Designing an antibody Fv against a DUF1858 domain-containing protein

A surface that mixes charged and oily side chains poses a chemical problem: a binder has to cover the hydrocarbon without stranding the charges away from water or a polar partner. The largely helical site studied here, on a DUF1858 domain-containing protein from Aquificaceae, was such a surface. All structures and outcomes were computed, so statements about binding describe the predicted quality of the interface and were not tested by experiment.

Target sequence: MAAVMRFSEDMPLTTLLEIAPECEEILMNYGLKKIKEDGVYEIVVPRLTIKGFITLMNLKEEQKEELVSKLEEIYNKKLSGG

Starting Fv: VH: EVQLVESGGGLVQPGGSLRLSCAASGYTISDSNMNWVRQAPGKGLEWVGRINAETGSTQYSGKFKGRFTISADTSKNTAYLQMNSLRAEDTAVYYCARGNRKGFFALDVWGQGTLVTVSS VL: DIQMTQSPSSLSASVGDRVTITCRSSQSILQDVFNPLLEWYQQKPGKAPKLLIYKASSLQSGVPSRFSGSGSGTDFTLTISSLQPEDFATYYCFQFNIGSSTFGQGTKVEIK

This is the structural model for those sequences.
């Protein structure tokens, strides 16, 4: 049974991407592409929350606000069925 | 059988350069990350850096940034460590080690090492 | 870089002793709920290091069950439950981080 999970920066990346796979392209623009190029995507991504990703990428406050807003918009559309 | 064989070590004068090779067999180096690790005589292990041979992407210990360069030639199934501006403190046995690429990280296969001696 | 500090730097022990080696990181190690990216390696003189433990607590294939690992966050432990003659060696912890990785300084286990 899938529980309704509201968007949170404490959300695991794997949970975010399972529900809202489109978020991966967004994350690529904020540093996930480098993790994939380094060959460590499958090592690193399962161990991160959204907050963990922001910290790992050392995103500035403006970048953090942009990323979180984009992810939340996509995620909430998925929860509402569209 | 997976094997790694380092070569290219030897005696070099301070300020000199040397390129080490790590020839892999039993697997394809583009399927994993390759690491370089060194050990000065009587001292502990020191991670130098790693490369994803598929993409060429590298990471280095901050200690070696700028003097050492890791590269790979997938057609020869071989990784390289280029060392420039060598100093006496670079005297060490240099190992290559395969890094697991899936699900967790581990240096699961090591070469026997090659000795670099920097001496005037 | 994350600093890894092992304790003790060396120890003397007898066959059959329980040996505990600790490793402390300067920052939290990347981990999911149960699987920190922390390894333990054994090295004998003149030989390449050998992987013992990965993900803090998982035994590598062929490693005897007397070796165990535990810990999370910043504090990790390698335990040898009953030391054998072949266990006299130097032990290193190793952490993975996205930008760099780091060995601890090593712990030499010597015969008493």
């Amino acid at each position: 049974m899938a529980a309704v999970m509201r968007f949170s920066e404490d959300m695991p990346l794997t949970t975010l991407l399972e529900i809202a796979p489109e978020c991966e392209e967004i994350l690529m623009n904020y540093g996930l592409k480098k993790i994939k190029e380094d060959g460590v995507y499958e090592i690193v991504v399962p161990r991160l929350t959204i907050k963990g990703f922001i910290t790992l990428m050392n995103l500035k406050e403006e970048q953090k606000e942009e990323l979180v807003s984009k992810l939340e918009e996509i995620y909430n559309k998925k929860l509402s069925g569209g | 059988e997976v094997q790694l064989v380092e070569s290219g070590g030897g005696l070099v004068q301070p300020g000199g350069s040397l390129r080490l090779s790590c020839a892999a067999s039993g697997y394809t180096i583009s399927d994993s990350n390759m690491n370089w690790v060194r050990q000065a005589p009587g001292k502990g292990l020191e991670w130098v850096g790693r490369i994803n041979a598929e993409t060429g992407s590298t990471q280095y210990s901050g200690k070696f940034k700028g003097r050492f360069t890791i590269s790979a030639d997938t057609s020869k199934n071989t990784a390289y460590l280029q060392m420039n501006s060598l100093r006496a403190e670079d005297t060490a046995v240099y190992y290559c080690a395969r890094g697991n690429r899936k699900g967790f990280f581990a240096l699961d296969v090591w070469g026997q090492g090659t000795l670099v001696t920097v001496s005037s | 870089d994350i600093q890894m500090t092992q304790s003790p730097s060396s120890l003397s022990a007898s066959v059959g002793d329980r040996v505990t080696i600790t490793c402390r990181s300067s920052q939290s190690i990347l981990q999911d709920v149960f699987n920190p990216l922390l390894e333990w390696y054994q090295q004998k003189p003149g030989k390449a290091p050998k992987l013992l433990i990965y993900k803090a607590s998982s035994l590598q294939s062929g490693v005897p069950s007397r070796f165990s690992g535990s810990g999370s966050g910043t504090d990790f432990t390698l335990t040898i439950s009953s030391l054998q003659p072949e266990d006299f060696a130097t032990y290193y912890c190793f952490q993975f981080n996205i930008g760099s990785s780091t060995f601890g300084q090593g712990t030499k286990v010597e015969i008493k």

Binder residues are marked VH or VL, and numbering runs sequentially along each chain, without an antibody numbering scheme. Each variant was made from the current lead and compared with it, and a change was carried forward only where stated.

For VL p.Val33Ile, predicted binding to the target was lower. The valine, in CDR-L1, had made no steady contact, whereas isoleucine rested against target Arg47, Leu48 and Gly52. The added contacts did not explain the decline.

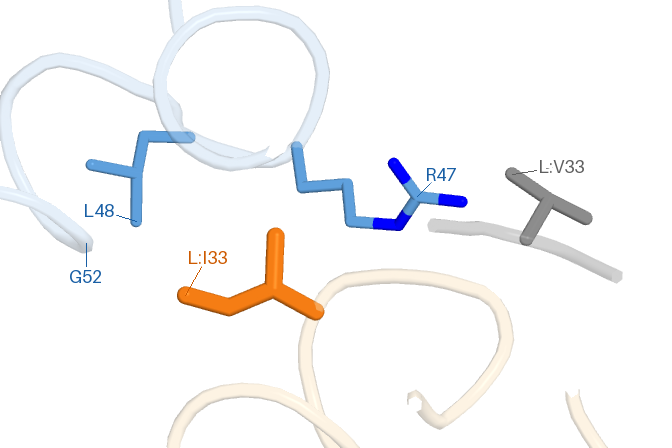
VL p.Val33Ile near target Arg47, Leu48 and Gly52, with the old binder laid onto the new pose, the old side chain gray, the new one orange and target residues blue. Only one of the repeated predictions is pictured each time, with dashes for its possible hydrogen bonds; the text follows the consensus of the predictions, so the two can differ.

VH p.Ser32Tyr left the modelled hold on the target tighter, and this variant became the current lead. Neither side chain at this CDR-H1 position touched the target consistently. Elsewhere, VH Ser57 gained contact with target Glu37, the VH Thr58 backbone formed a hydrogen bond to target Lys34, and VL Leu30 met target Leu48. The benefit was probably indirect, perhaps through the larger ring adjusting how the loops sat.

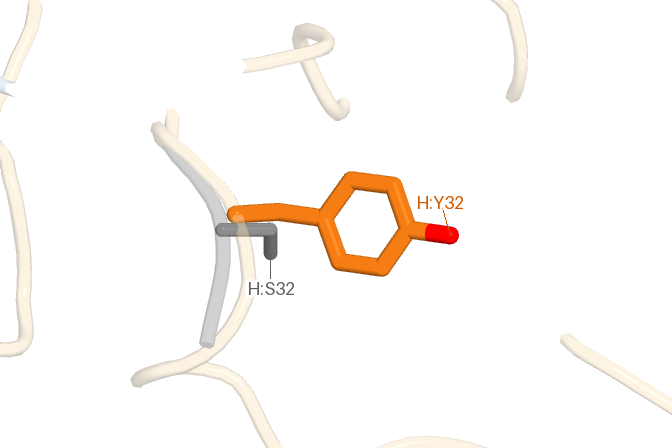
VH p.Ser32Tyr, with no target residue close enough to draw.

What VH p.Gly103Leu produced was much weaker predicted binding. The glycine in CDR-H3 had hydrogen-bonded to target Arg47 through its backbone, and with leucine the complex could not be modelled reliably. Glycine allows close approaches and backbone angles that other residues resist, and the loop may have needed either.

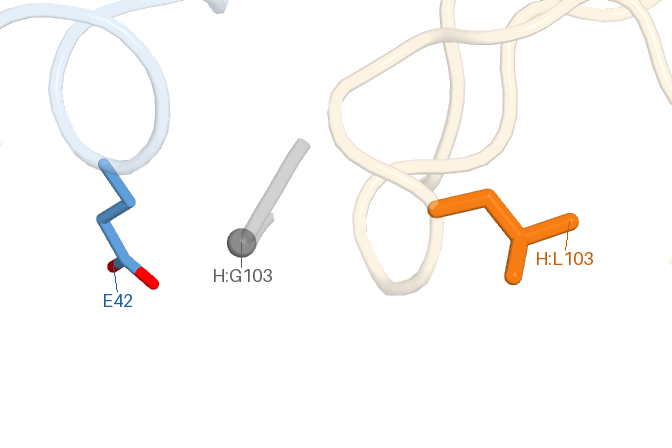
VH p.Gly103Leu near target Glu42, with the variant laid onto the earlier design's pose.

Computationally, the binder carrying VL p.Leu37Gln bound much less favorably than the current lead. This CDR-L1 leucine had lain against target Ile43 and Arg47, and the glutamine variant found no dependable placement. In this background, the interface seemed to rely on nonpolar packing that an amide supplied poorly.

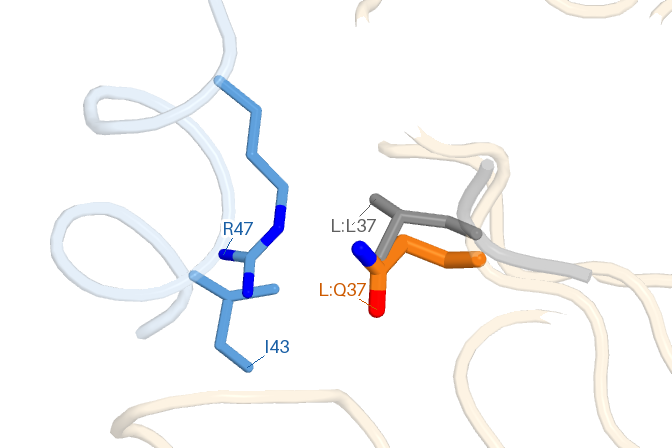
VL p.Leu37Gln beside target Ile43 and Arg47.

VH p.Phe104Gly sent predicted binding sharply down. The CDR-H3 phenylalanine had only grazed target Ile43 and Arg47, yet without it no convincing bound arrangement emerged. The ring may have supported the shape of the loop, which a second consecutive glycine would make more flexible.

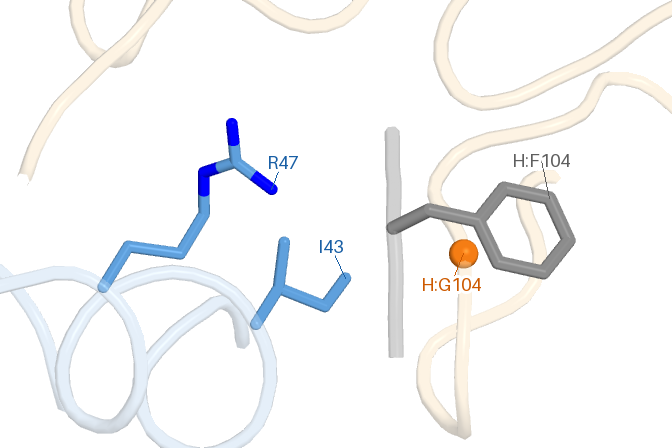
VH p.Phe104Gly beside target Ile43 and Arg47.

For VH p.Phe104Glu, computed binding was lower. Glutamate kept the faint contact with target Ile43 but not that with Arg47. Hydrogen bonds from VH Asn33 to target Asp38 and from VH Thr58 to target Lys34 disappeared, as did the contact of VL Leu30 with target Leu48. These scattered losses suggested a structural role for the ring, which glutamate filled only in part.

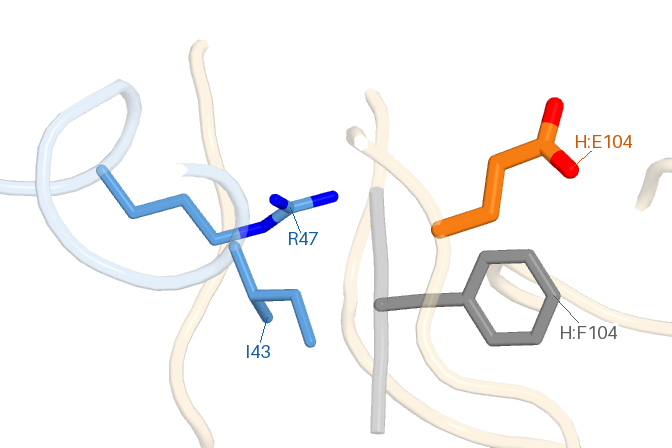
VH p.Phe104Glu with target Ile43 and Arg47.

VH p.Phe105Leu left the predicted hold looser. Leucine still met target Ile43 from CDR-H3, as phenylalanine had, but VH Asn33 lost its bond to the backbone of target Asp38 and VL Leu30 parted from target Leu48. The smaller side chain may have shifted the seating of this particular lead.

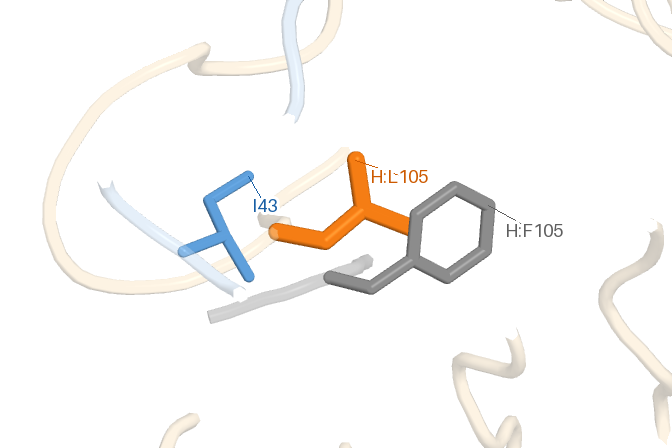
VH p.Phe105Leu beside target Ile43.

What VH p.Arg101Tyr produced in the model was far weaker binding. The CDR-H3 arginine had leaned on target Gly39, while the tyrosine variant could not be placed with confidence. A rigid ring may have fitted poorly where a flexible chain had lain, though the lost positive charge could also have mattered near this acidic stretch of the target.

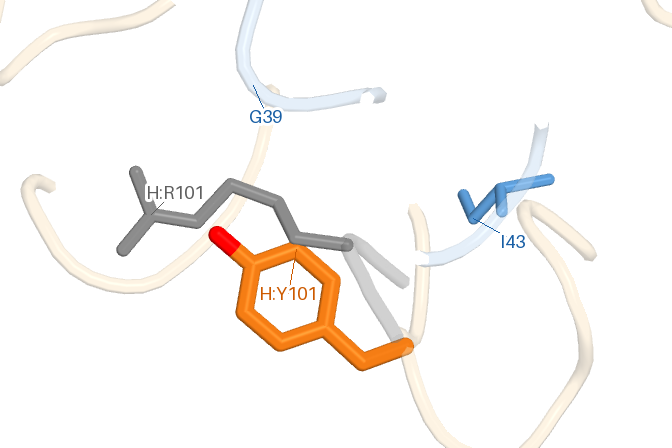
VH p.Arg101Tyr near target Gly39 and Ile43, with the variant laid onto the earlier design's pose.

Computationally, the binder carrying VH p.Thr55Leu bound far less favorably than the current lead. The threonine in CDR-H2 had hydrogen-bonded to the backbone of target Glu37, and leucine gave no trustworthy complex. Its side chain cannot make that bond, which was a likely reason for the loss.

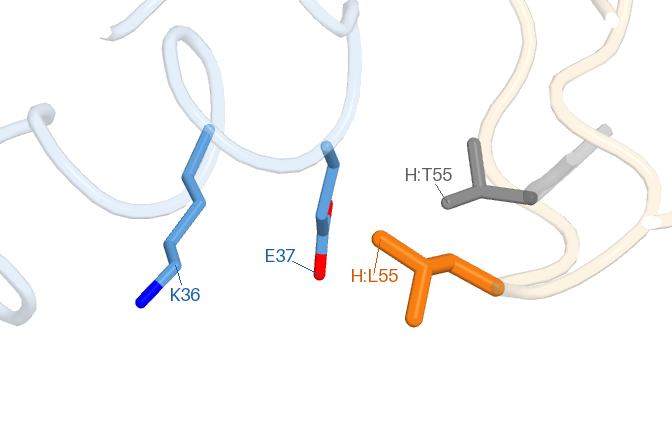
VH p.Thr55Leu beside target Lys36 and Glu37.

With VH p.Thr55Asn on the binder, predicted binding was about flat. Asparagine preserved the bond to the backbone of target Glu37, although VH Asn52 lost contact with target Gly39. Set beside the leucine result, this suggested that the position needed a small hydrogen-bonding side chain, with either a hydroxyl or an amide serving.

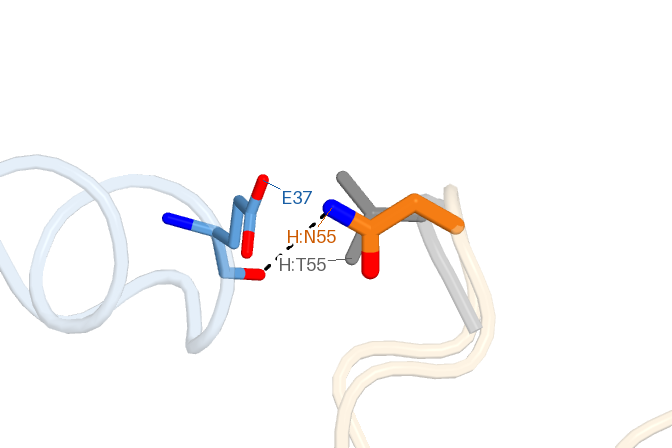
VH p.Thr55Asn beside target Glu37.

For VL p.Pro36Asp, predicted binding was higher, and the change joined VH Tyr32 in the current lead. The CDR-L1 proline had lacked any stable contact, whereas aspartate formed a salt bridge with target Arg47. VL Leu30 also reached target Thr55, and VL Phe34 reached target Val44. The charge pair and added packing apparently outweighed the loss of hydrogen bonds from VH Asn33 to target Asp38 and from VH Ser57 and Thr58 to target Lys34.

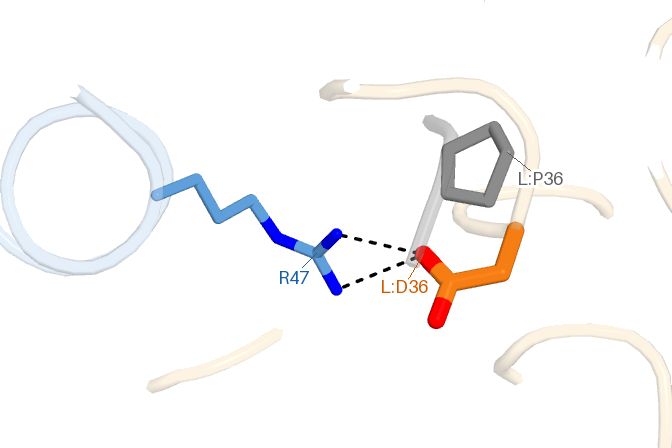
VL p.Pro36Asp beside target Arg47.

VH p.Phe105Leu, made on this new lead, left the modelled hold about as it was. Leucine only brushed target Ile43, where phenylalanine had packed, while VL Phe96 gained contact with target Val44. The same change had been harmful before, so the new salt bridge may have reduced dependence on the ring.

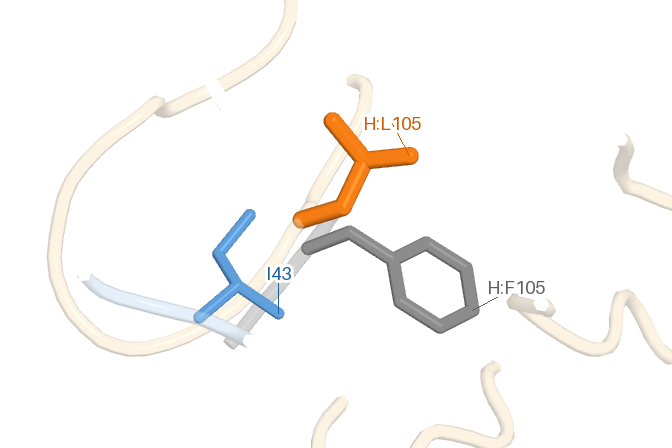
VH p.Phe105Leu with target Ile43.

What VH p.Asn33Leu produced was tighter predicted binding, and it was carried into the current lead. By this stage the CDR-H1 asparagine had been bonding to the backbone of target Gly39, and leucine packed against that residue instead. Glycine leaves its backbone open to close approach, and covering it may have been worth more than a hydrogen bond that competed with water.

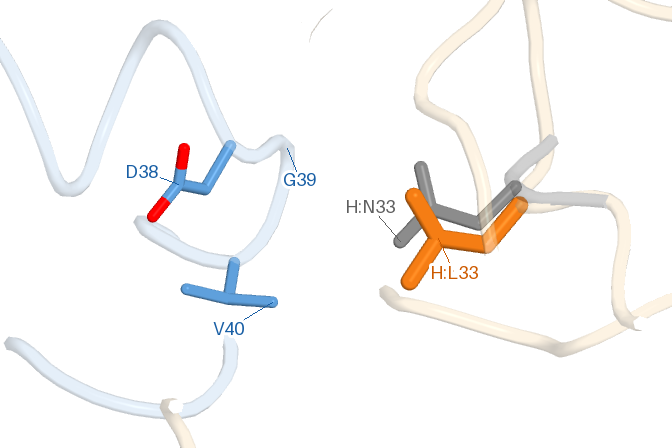
VH p.Asn33Leu among target Asp38, Gly39 and Val40.

Computationally, the binder carrying VL p.Phe34Trp bound comparably to the current lead. The CDR-L1 phenylalanine had touched target Val44, Arg47 and Leu48, while the bulkier tryptophan made no lasting contact. The contacts did not explain why that loss was tolerated.

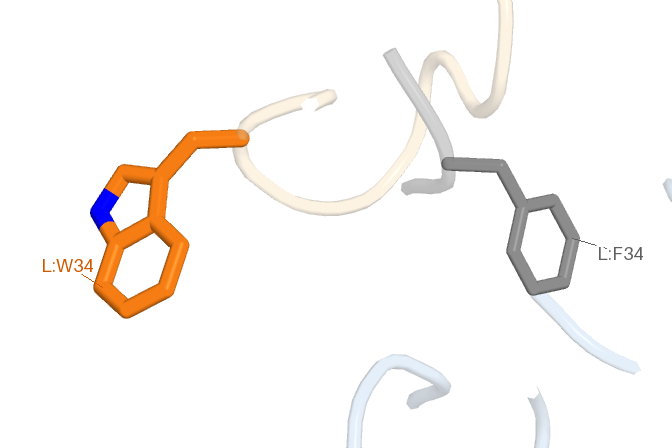
VL p.Phe34Trp, with the old binder laid onto the new pose and no target residue near enough to draw.

With VL p.Leu37Gln on the current lead, predicted binding was roughly flat. Glutamine kept the contact with target Ile43 but gave up Arg47, and VL Leu30 lost target Thr55. This change had earlier been very damaging. Plausibly, with VL Asp36 now holding target Arg47, the leucine mattered less, although VH Leu33 had also arrived in between.

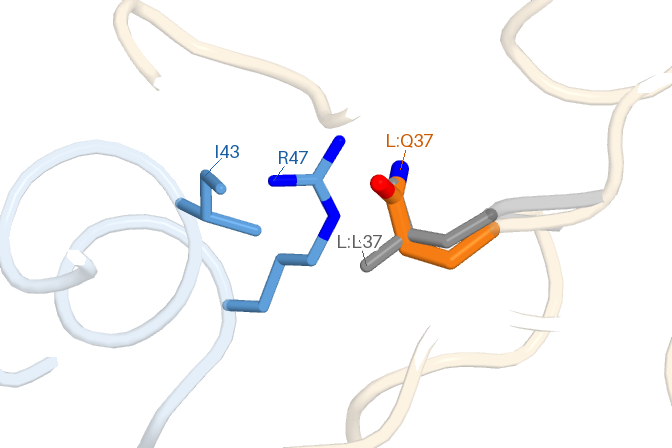
VL p.Leu37Gln with target Ile43 and Arg47.

For VH p.Gln59Met, computed binding was essentially steady. The CDR-H2 glutamine had both hydrogen-bonded to and rested against target Asp38, which methionine only skimmed. That bond appeared dispensable, perhaps because neighboring VH residues also engaged the aspartate.

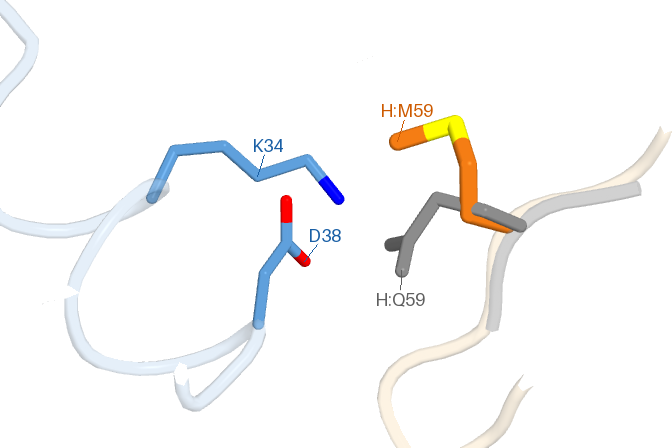
VH p.Gln59Met beside target Lys34 and Asp38.

VL p.Val33Ile, repeated on the current lead, left the predicted hold much as it was. Valine now lay against target Arg47 and bonded to it through the backbone. Isoleucine met target Leu48 instead, and VL Leu30 lost target Thr55. The extra carbon had brought no benefit in either background.

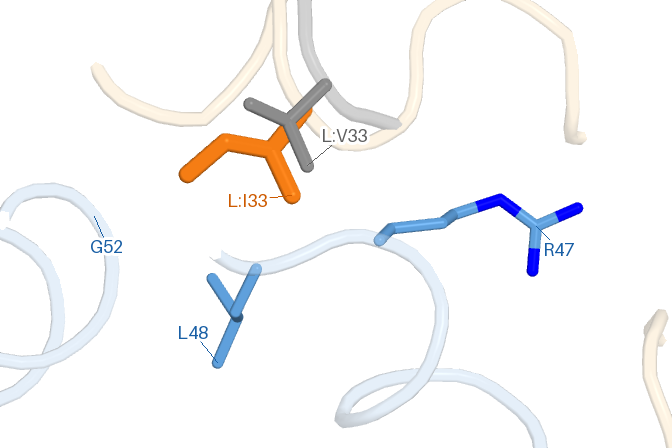
VL p.Val33Ile near target Arg47, Leu48 and Gly52.

The best design overall carried VH p.Ser32Tyr + VH p.Asn33Leu + VL p.Pro36Asp. Its predicted binding was far better than that of the starting Fv, and its interface was modelled with confidence.

Final Fv: VH: EVQLVESGGGLVQPGGSLRLSCAASGYTISDYLMNWVRQAPGKGLEWVGRINAETGSTQYSGKFKGRFTISADTSKNTAYLQMNSLRAEDTAVYYCARGNRKGFFALDVWGQGTLVTVSS VL: DIQMTQSPSSLSASVGDRVTITCRSSQSILQDVFNDLLEWYQQKPGKAPKLLIYKASSLQSGVPSRFSGSGSGTDFTLTISSLQPEDFATYYCFQFNIGSSTFGQGTKVEIK

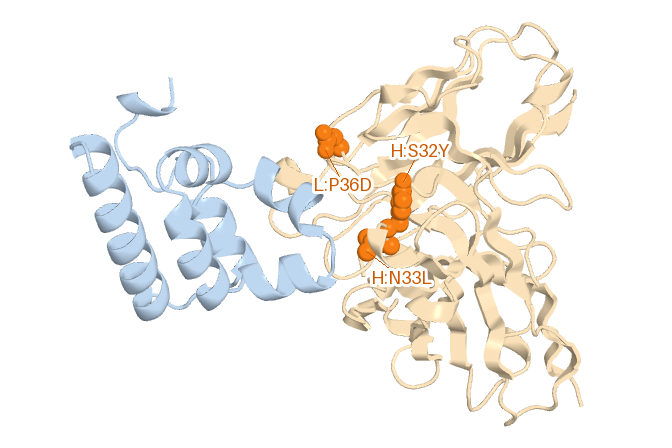
The whole final complex, with the target pale blue, the binder pale orange and the side chains that differ from the start as orange spheres.

Taken together, the predictions favored a binder that matched each part of the site separately. Target Glu37 and Asp38 took hydrogen bonds from VH Asn52, Thr55, Ser57 and Gln59, with a small polar side chain preferred at VH position 55 and more latitude at 59. Target Gly39 was best covered by VH Leu33 and Arg101, and target Arg47 suited a carboxylate at VL position 36. The nonpolar patch of target Val40, Ile43, Val44, Leu48 and Leu56 was met by hydrophobic side chains: VH Phe105 and VL Leu30, Phe34, Leu37, Phe96 and Ile98. Aromatic rings were also favored at VH positions 32 and 104, despite little or no direct contact.

The predictions argued against bulk in place of VH Gly103, a ring in place of VH Arg101, removal of the VH Phe104 ring and a purely nonpolar side chain at VH position 55. Glutamine at VL position 37 and leucine at VH position 105 were tolerated only in leads that had the salt bridge to target Arg47, so the original residues remained the safer choice there.